Mutating a nanobody against a bacterial DUF493 protein

The target is a bacterial DUF493 domain-containing protein, or possibly one domain of it.

Target sequence: MSPSGKEETPLEFPLECHFRIIAEDLQNMHFVIETVLMELGVHDPLEQSNTSAKGKYISFSVSTSVESLDKLNKIDKELRLIQGVKMVL

Starting nanobody, numbered sequentially along the chain: QVQLQESGGGLVQAGGSLRLSCAASGSIFNIVESGWYRQAPGKLRELVAAIYGQGSTEYADSVKGRFTISRDNAKNTVYLQMNSLKAEDTAVYYCNADAYEDGEFVDYWGQGTQVTVSS

This is the structural model for those sequences.
Amino acid sequence: MSPSGKEETPLEFPLECHFRIIAEDLQNMHFVIETVLMELGVHDPLEQSNTSAKGKYISFSVSTSVESLDKLNKIDKELRLIQGVKMVL
Amino acid sequence: QVQLQESGGGLVQAGGSLRLSCAASGSIFNIVESGWYRQAPGKLRELVAAIYGQGSTEYADSVKGRFTISRDNAKNTVYLQMNSLKAEDTAVYYCNADAYEDGEFVDYWGQGTQVTVSS
């Protein structure tokens, strides 16, 4: 979990968070992740970046403003539950 | 940073077996893919076998049925069991790991271990 907030200060909401999602490069993975995000109320664009050297994993990212710690944890948890997702940072 | 150490290479007669080991240390939880490559003199480095985070494996056609890649998570070690060795398997074998670090996928390589198959 990698929120954009500072670790030296108390968390203040709304907080801008940046999520990085490392997933298997399966068909429709972008669509699946985006659908889960939309169901969580995250409508910010999901961007695809690079792939691993053997091409089996791909990195996605999204930046979004979250209203509470509960929401931040919910997003992280739901992303980690997606079949094919290995890491959420 | 990830460090990879190969062992288990050597001289073996055709038809024989060897097991290569690749022990990983450092930022090992960042590793998402592992594999073995080989390079014979005058040839390009080629993938021999790969093992992925979900446990699936891939093999070069030339080694299918003879080589098996496996992983021992408790020891952070990836193995290549090589059976029914042939002269054409003679090469330097390199362990490889792909890790996700600082927003990018990064390759790590061992220094290589020589496998020589004699007739």

All structures and outcomes here were predicted by computer, and none was checked in the lab.

Q54K changed a glutamine in the binder's CDR2 loop that rested against the target's Glu24 and hydrogen-bonded to its Tyr57. Compared with the parent (the best design so far), the modelled interface deteriorated sharply. No reliable binding pose emerged. A lysine near a glutamate sounds attractive, but it cannot accept hydrogen bonds as glutamine's amide can, which may have mattered more.

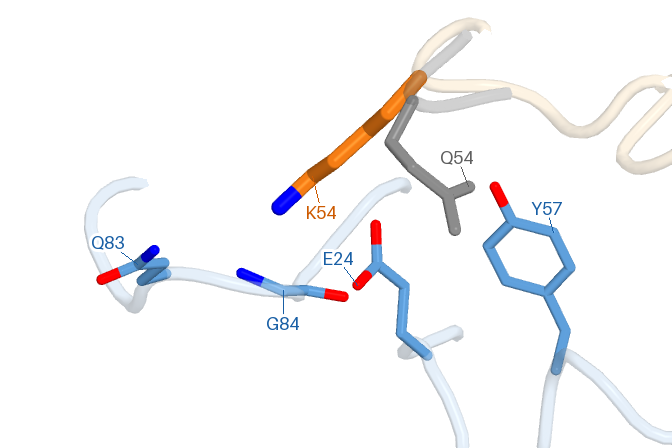
Q54K overlaid on the parent's pose near target Glu24 and Tyr57, with the old side chain in gray, the new one in orange and target residues in blue. Throughout, dashed lines are the polar contacts of just the one model drawn; a bond that most other predictions lack is treated as absent in the text.

D107V replaced a CDR3 aspartate that only grazed the target's Ala53. This variant was inferior by the score, and its placement was uncertain. So faint a contact explains little, though losing a negative charge may be costly opposite a lysine-bearing target loop.

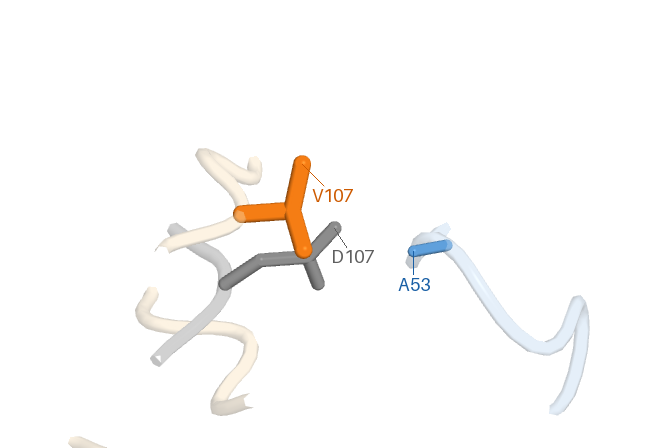
D107V beside target Ala53.

N96W put tryptophan in place of a CDR3 asparagine that hydrogen-bonded to the target's Lys54. The modelled interface deteriorated, with no dependable pose. The large ring probably crowded a site suited to a small polar partner for the lysine.

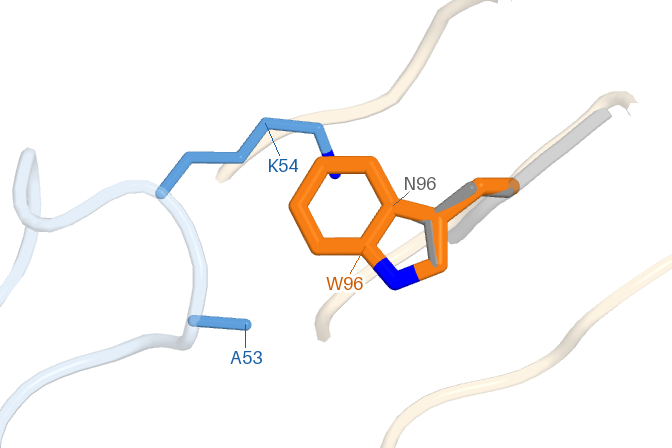
N96W overlaid on the parent's pose, with target Ala53 and Lys54.

Q54H returned to the binder glutamine that touched the target's Glu24 and Tyr57. Histidine was inferior by the score, though less drastically than lysine, and also left the pose unresolved. Both results suggest that glutamine's particular reach and hydrogen bonding were hard to replace.

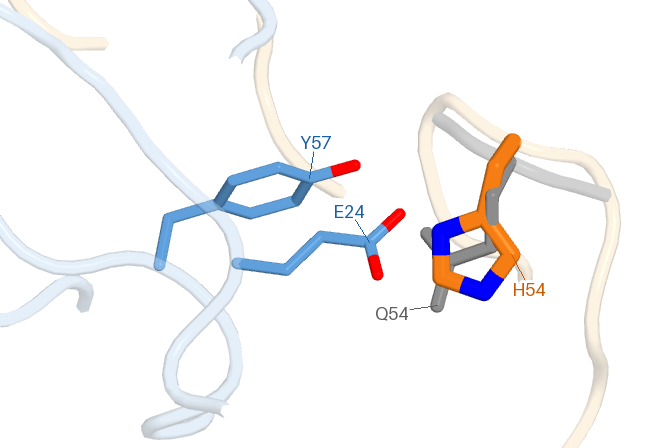
Q54H overlaid on the parent's pose, with target Glu24 and Tyr57.

G35Y added an aromatic side chain at a CDR1 glycine in faint contact with the target's Lys54. The modelled interface got worse, and the nanobody could not be placed with confidence. There may have been too little room for a ring.

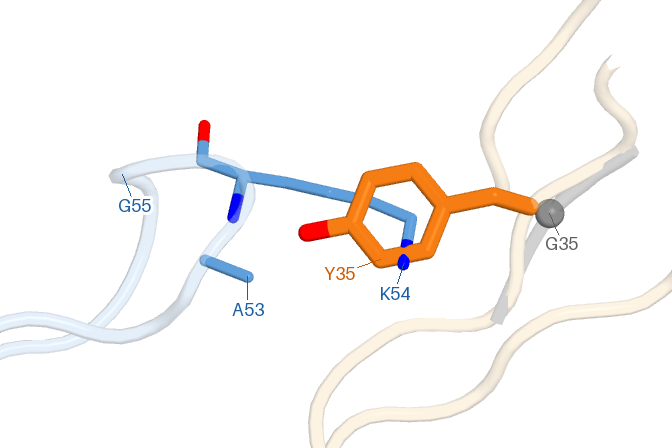
G35Y overlaid on the parent's pose, with target Ala53, Lys54 and Gly55.

I31S shortened a CDR1 isoleucine that just brushed the target's Lys86. The variant scored below the parent and had no trustworthy pose. The contacts do not explain this, although the isoleucine may have supported the shape of its own loop.

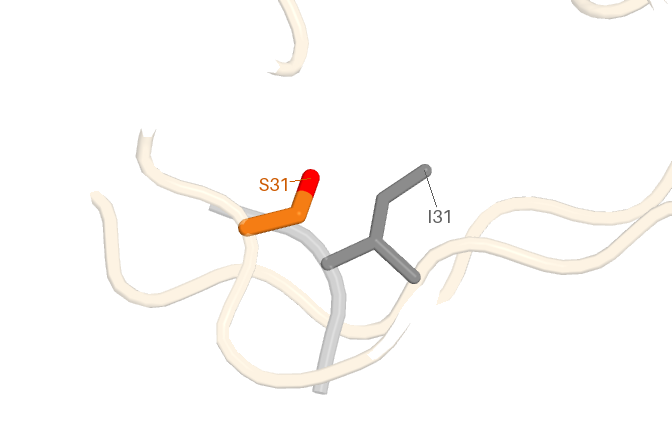
I31S, with no target residue near enough to draw.

N96D placed a negative charge on the binder position that hydrogen-bonded to the target's Lys54. The score hardly moved, so the parent stayed. Asp96 formed a salt bridge to that lysine, while other bonds were traded. Binder Glu33 and Phe105 gained hydrogen bonds, binder Gly103 switched from target Asn50 to Ser49, and binder Tyr100 lost its bonds to target Arg20 and Ser59. These gains and losses may have cancelled out.

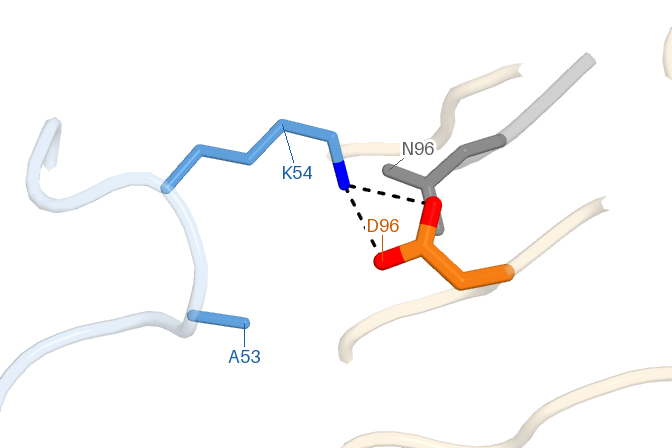
N96D with target Ala53 and Lys54.

G53R introduced arginine at a CDR2 glycine whose backbone hydrogen-bonded to the target's Tyr57. By the score it was inferior, and no convincing pose was found. A long, positive side chain was plausibly a poor neighbor for the target's Lys86.

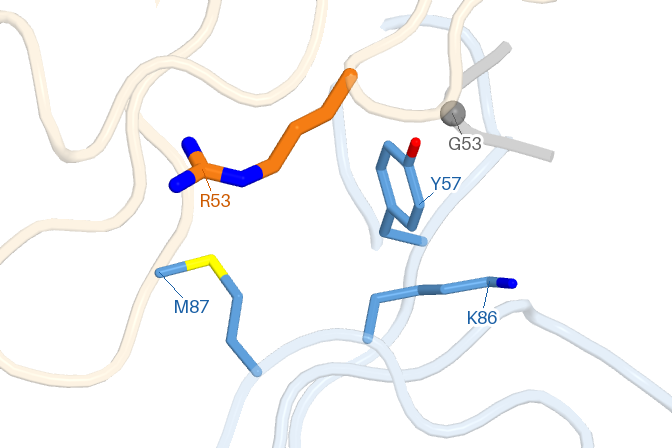
G53R with target Tyr57, Lys86 and Met87.

V32I added one carbon to a CDR1 valine lying against the target's Tyr57 and Lys86. The modelled interface improved, and this variant became the parent. Ile32 kept both contacts and also reached the target's Ile22, probably filling a small hydrophobic gap without changing the character of the side chain.

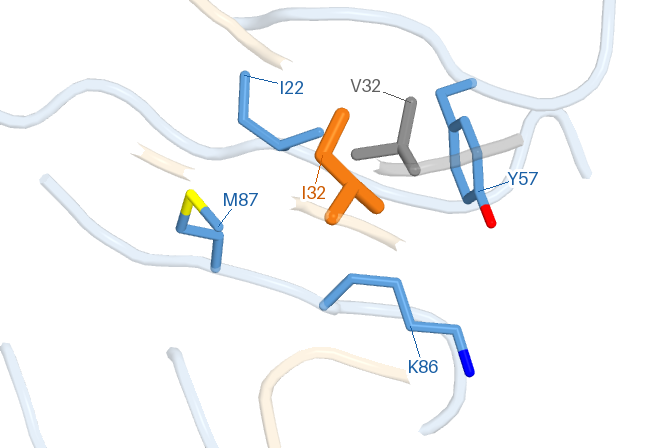
V32I with target Ile22, Tyr57, Lys86 and Met87.

G53N altered the CDR2 glycine, which in the new parent had no consistent contact with the target. The result was essentially a tie, and the mutation was not kept. Asn53 only skimmed the target's Lys86 and Met87, apparently fitting without adding a useful interaction.

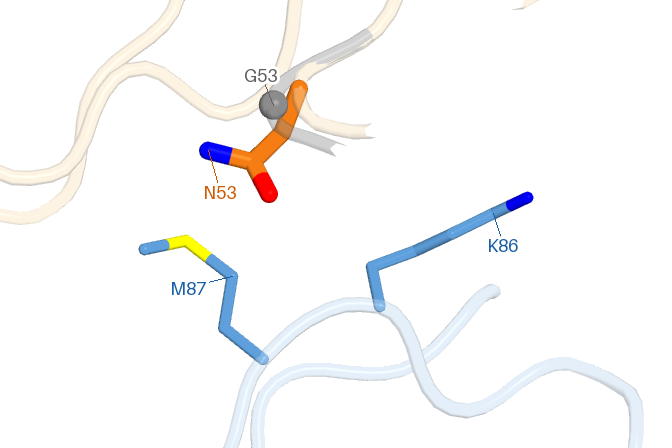
G53N with target Lys86 and Met87.

Y52D exchanged a CDR2 tyrosine, by then only loosely touching the target's Lys56 and Tyr57, for aspartate. It was superior by the score and was carried forward alongside V32I. Asp52 made a salt bridge with the target's Lys86, and binder Glu58 gained another with target Lys56. These charge pairs seem to have outweighed two losses: binder Asn30 left target Met87 and Leu89, and binder Tyr100 lost its hydrogen bond to target Ser59.

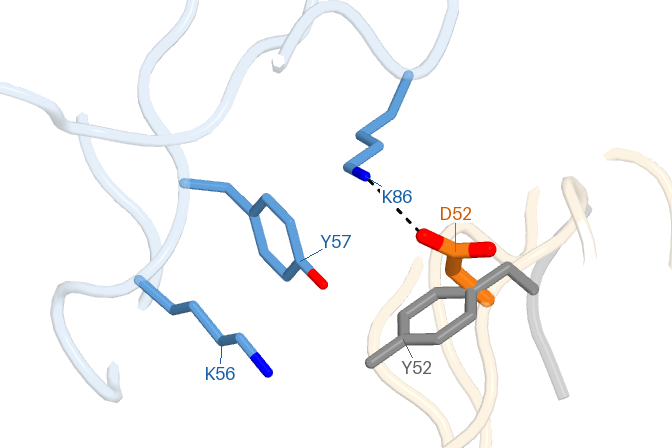
Y52D with target Lys56, Tyr57 and Lys86.

G53N was then tried next to Asp52, with the binder's glycine still lacking a stable target contact. This time the modelled interface improved, making V32I+Y52D+G53N the parent. Asn53 hydrogen-bonded to the backbone of the target's Lys86, although binder Asp52 now sat close to the similarly charged target Glu24. The two G53N variants differed only at position 52, so Asp52 may have positioned the loop for the new bond. A mutation that is neutral in one background can be worth retrying in another.

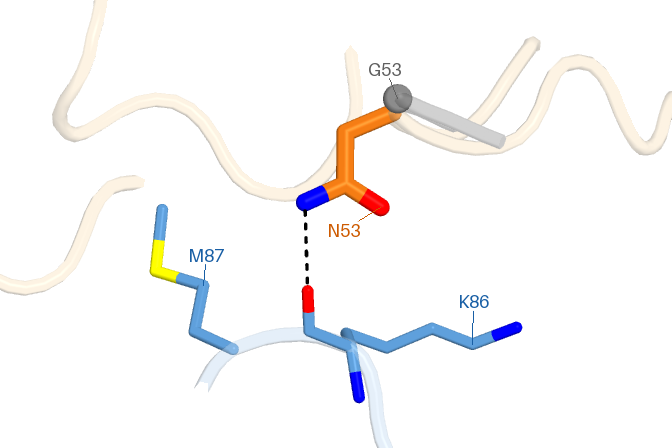
G53N in the Asp52 background, with target Lys86 and Met87.

S34E placed a glutamate at a CDR1 serine that made no lasting contact with the target. The modelled interface was about as good as before, and the parent was retained. Glu34 found no partner either, suggesting that extra negative charge does little unless it can reach one.

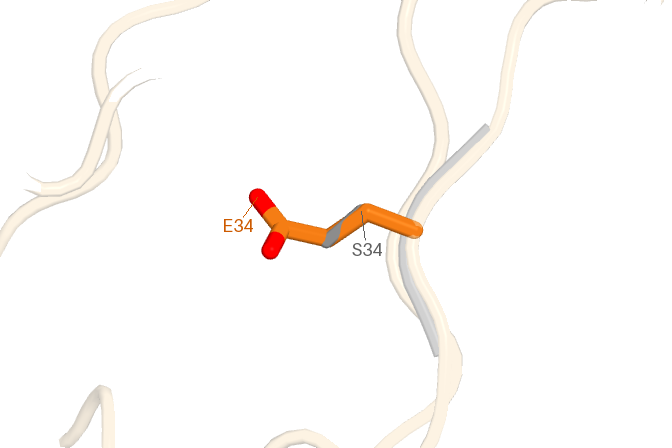
S34E, with no target residue near enough to draw.

F105M swapped out a CDR3 phenylalanine nestled among the target's Ile22, Asn50, Thr51, Ser52, Tyr57, Ile58 and Ser59. The modelled interface deteriorated. Methionine held most of those contacts but lost Ile58 and Ser59, and binder Tyr100 also came away from Ser59. A slim, flexible chain probably could not fill this site as a broad, flat ring did.

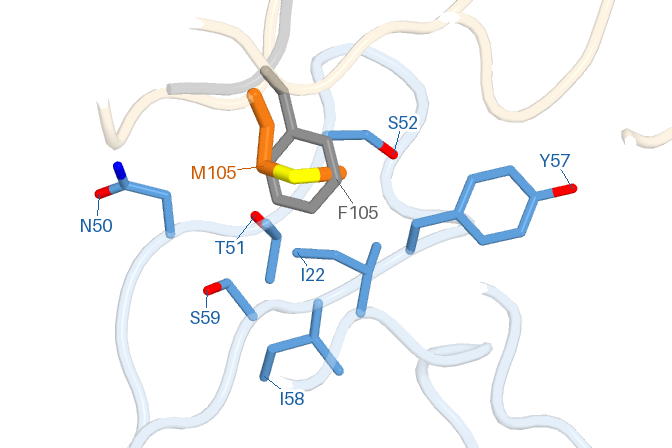
F105M with target Ile22, Asn50, Thr51, Ser52, Tyr57, Ile58 and Ser59.

D102R reversed the charge of a CDR3 aspartate with no regular target contact. The variant scored about level with the parent and was set aside. Arg102 also stayed clear of the target, which likely explains why so drastic a substitution was tolerated.

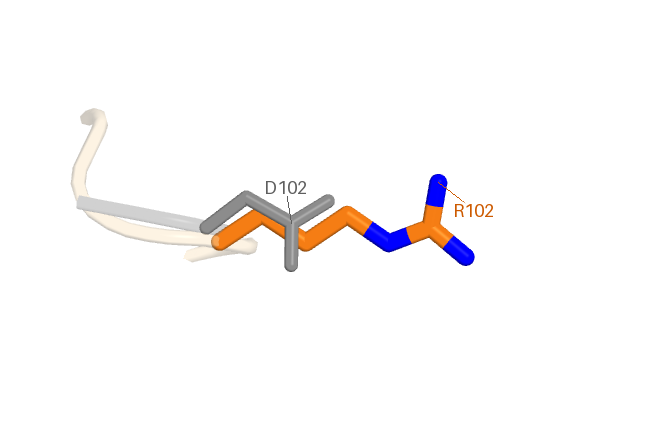
D102R, with no target residue near enough to draw.

E33K reversed the charge of a CDR1 glutamate that lay against the target's Lys56 and Tyr57, forming a salt bridge with the first and a hydrogen bond with the second. It was far inferior by the score. Lys33 kept only a glancing contact with Tyr57, and the bridge from binder Glu58 to target Lys56 disappeared too. Binder Asp98 gained contact with target Tyr57, evidently without compensating. Repulsion between the two lysines probably disrupted the whole charged cluster.

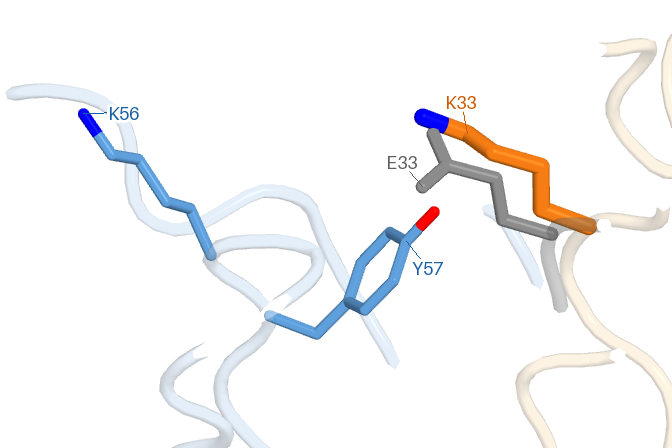
E33K with target Lys56 and Tyr57.

F29P substituted proline for a CDR1 phenylalanine in marginal contact with the target's Met87. The score was effectively unchanged, and the parent stood. Pro29 made no persistent contact, but binder Asn30 regained target Met87 and Leu89, and binder Asp52 was no longer close to target Glu24. The contacts do not reveal why these apparent gains brought no advantage.

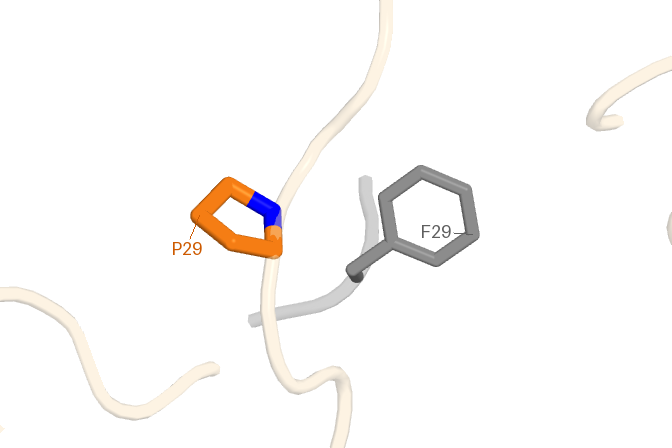
F29P, with the parent overlaid on the variant's pose and no target residue near enough to draw.

The best design overall was V32I+Y52D+G53N. It was far superior to the starting nanobody by the score, and its interface was predicted with confidence.

Final sequence: QVQLQESGGGLVQAGGSLRLSCAASGSIFNIIESGWYRQAPGKLRELVAAIDNQGSTEYADSVKGRFTISRDNAKNTVYLQMNSLKAEDTAVYYCNADAYEDGEFVDYWGQGTQVTVSS

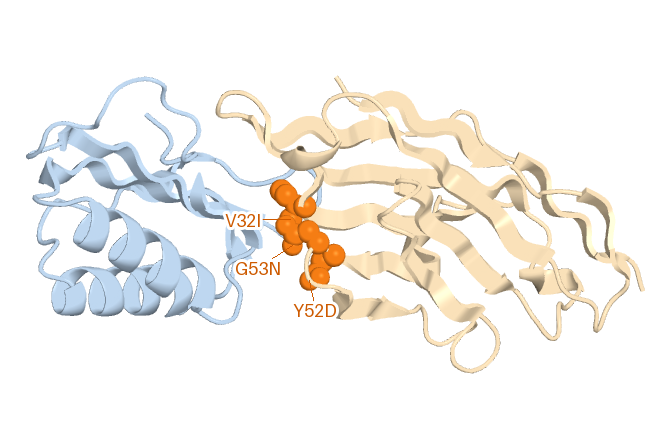
The final complex, with the target in pale blue, the binder in pale orange and the mutated side chains as orange spheres.

For this target, the predictions favor a well-filled hydrophobic patch around its Ile22 and Tyr57. On the binder, that meant a broad aromatic ring at 105 and isoleucine rather than valine at 32. Binder Tyr100, never mutated, extended the packing to target Leu89 and hydrogen-bonded to target Arg20.

The predictions also favor acidic and polar partners for the target's lysines. Target Lys56 paired with binder Glu33 and Glu58. Target Lys86 paired with binder Asp52 and took hydrogen bonds from binder Asn53 and Gln54. Target Lys54 was held by binder Asp98, Asp107 and Asn96, where aspartate served about equally well, and rested against the framework's Tyr37 and Trp109.

In the models, the changes to avoid were positive charges at binder positions 33, 53 and 54, histidine at 54, bulky rings at 35 and 96, methionine at 105, valine at 107 and serine at 31. Several of these gave no reliable pose, so their causes remain tentative. The mutations tried at 29, 34 and 102, where the binder had little or no hold on the target, made little predicted difference.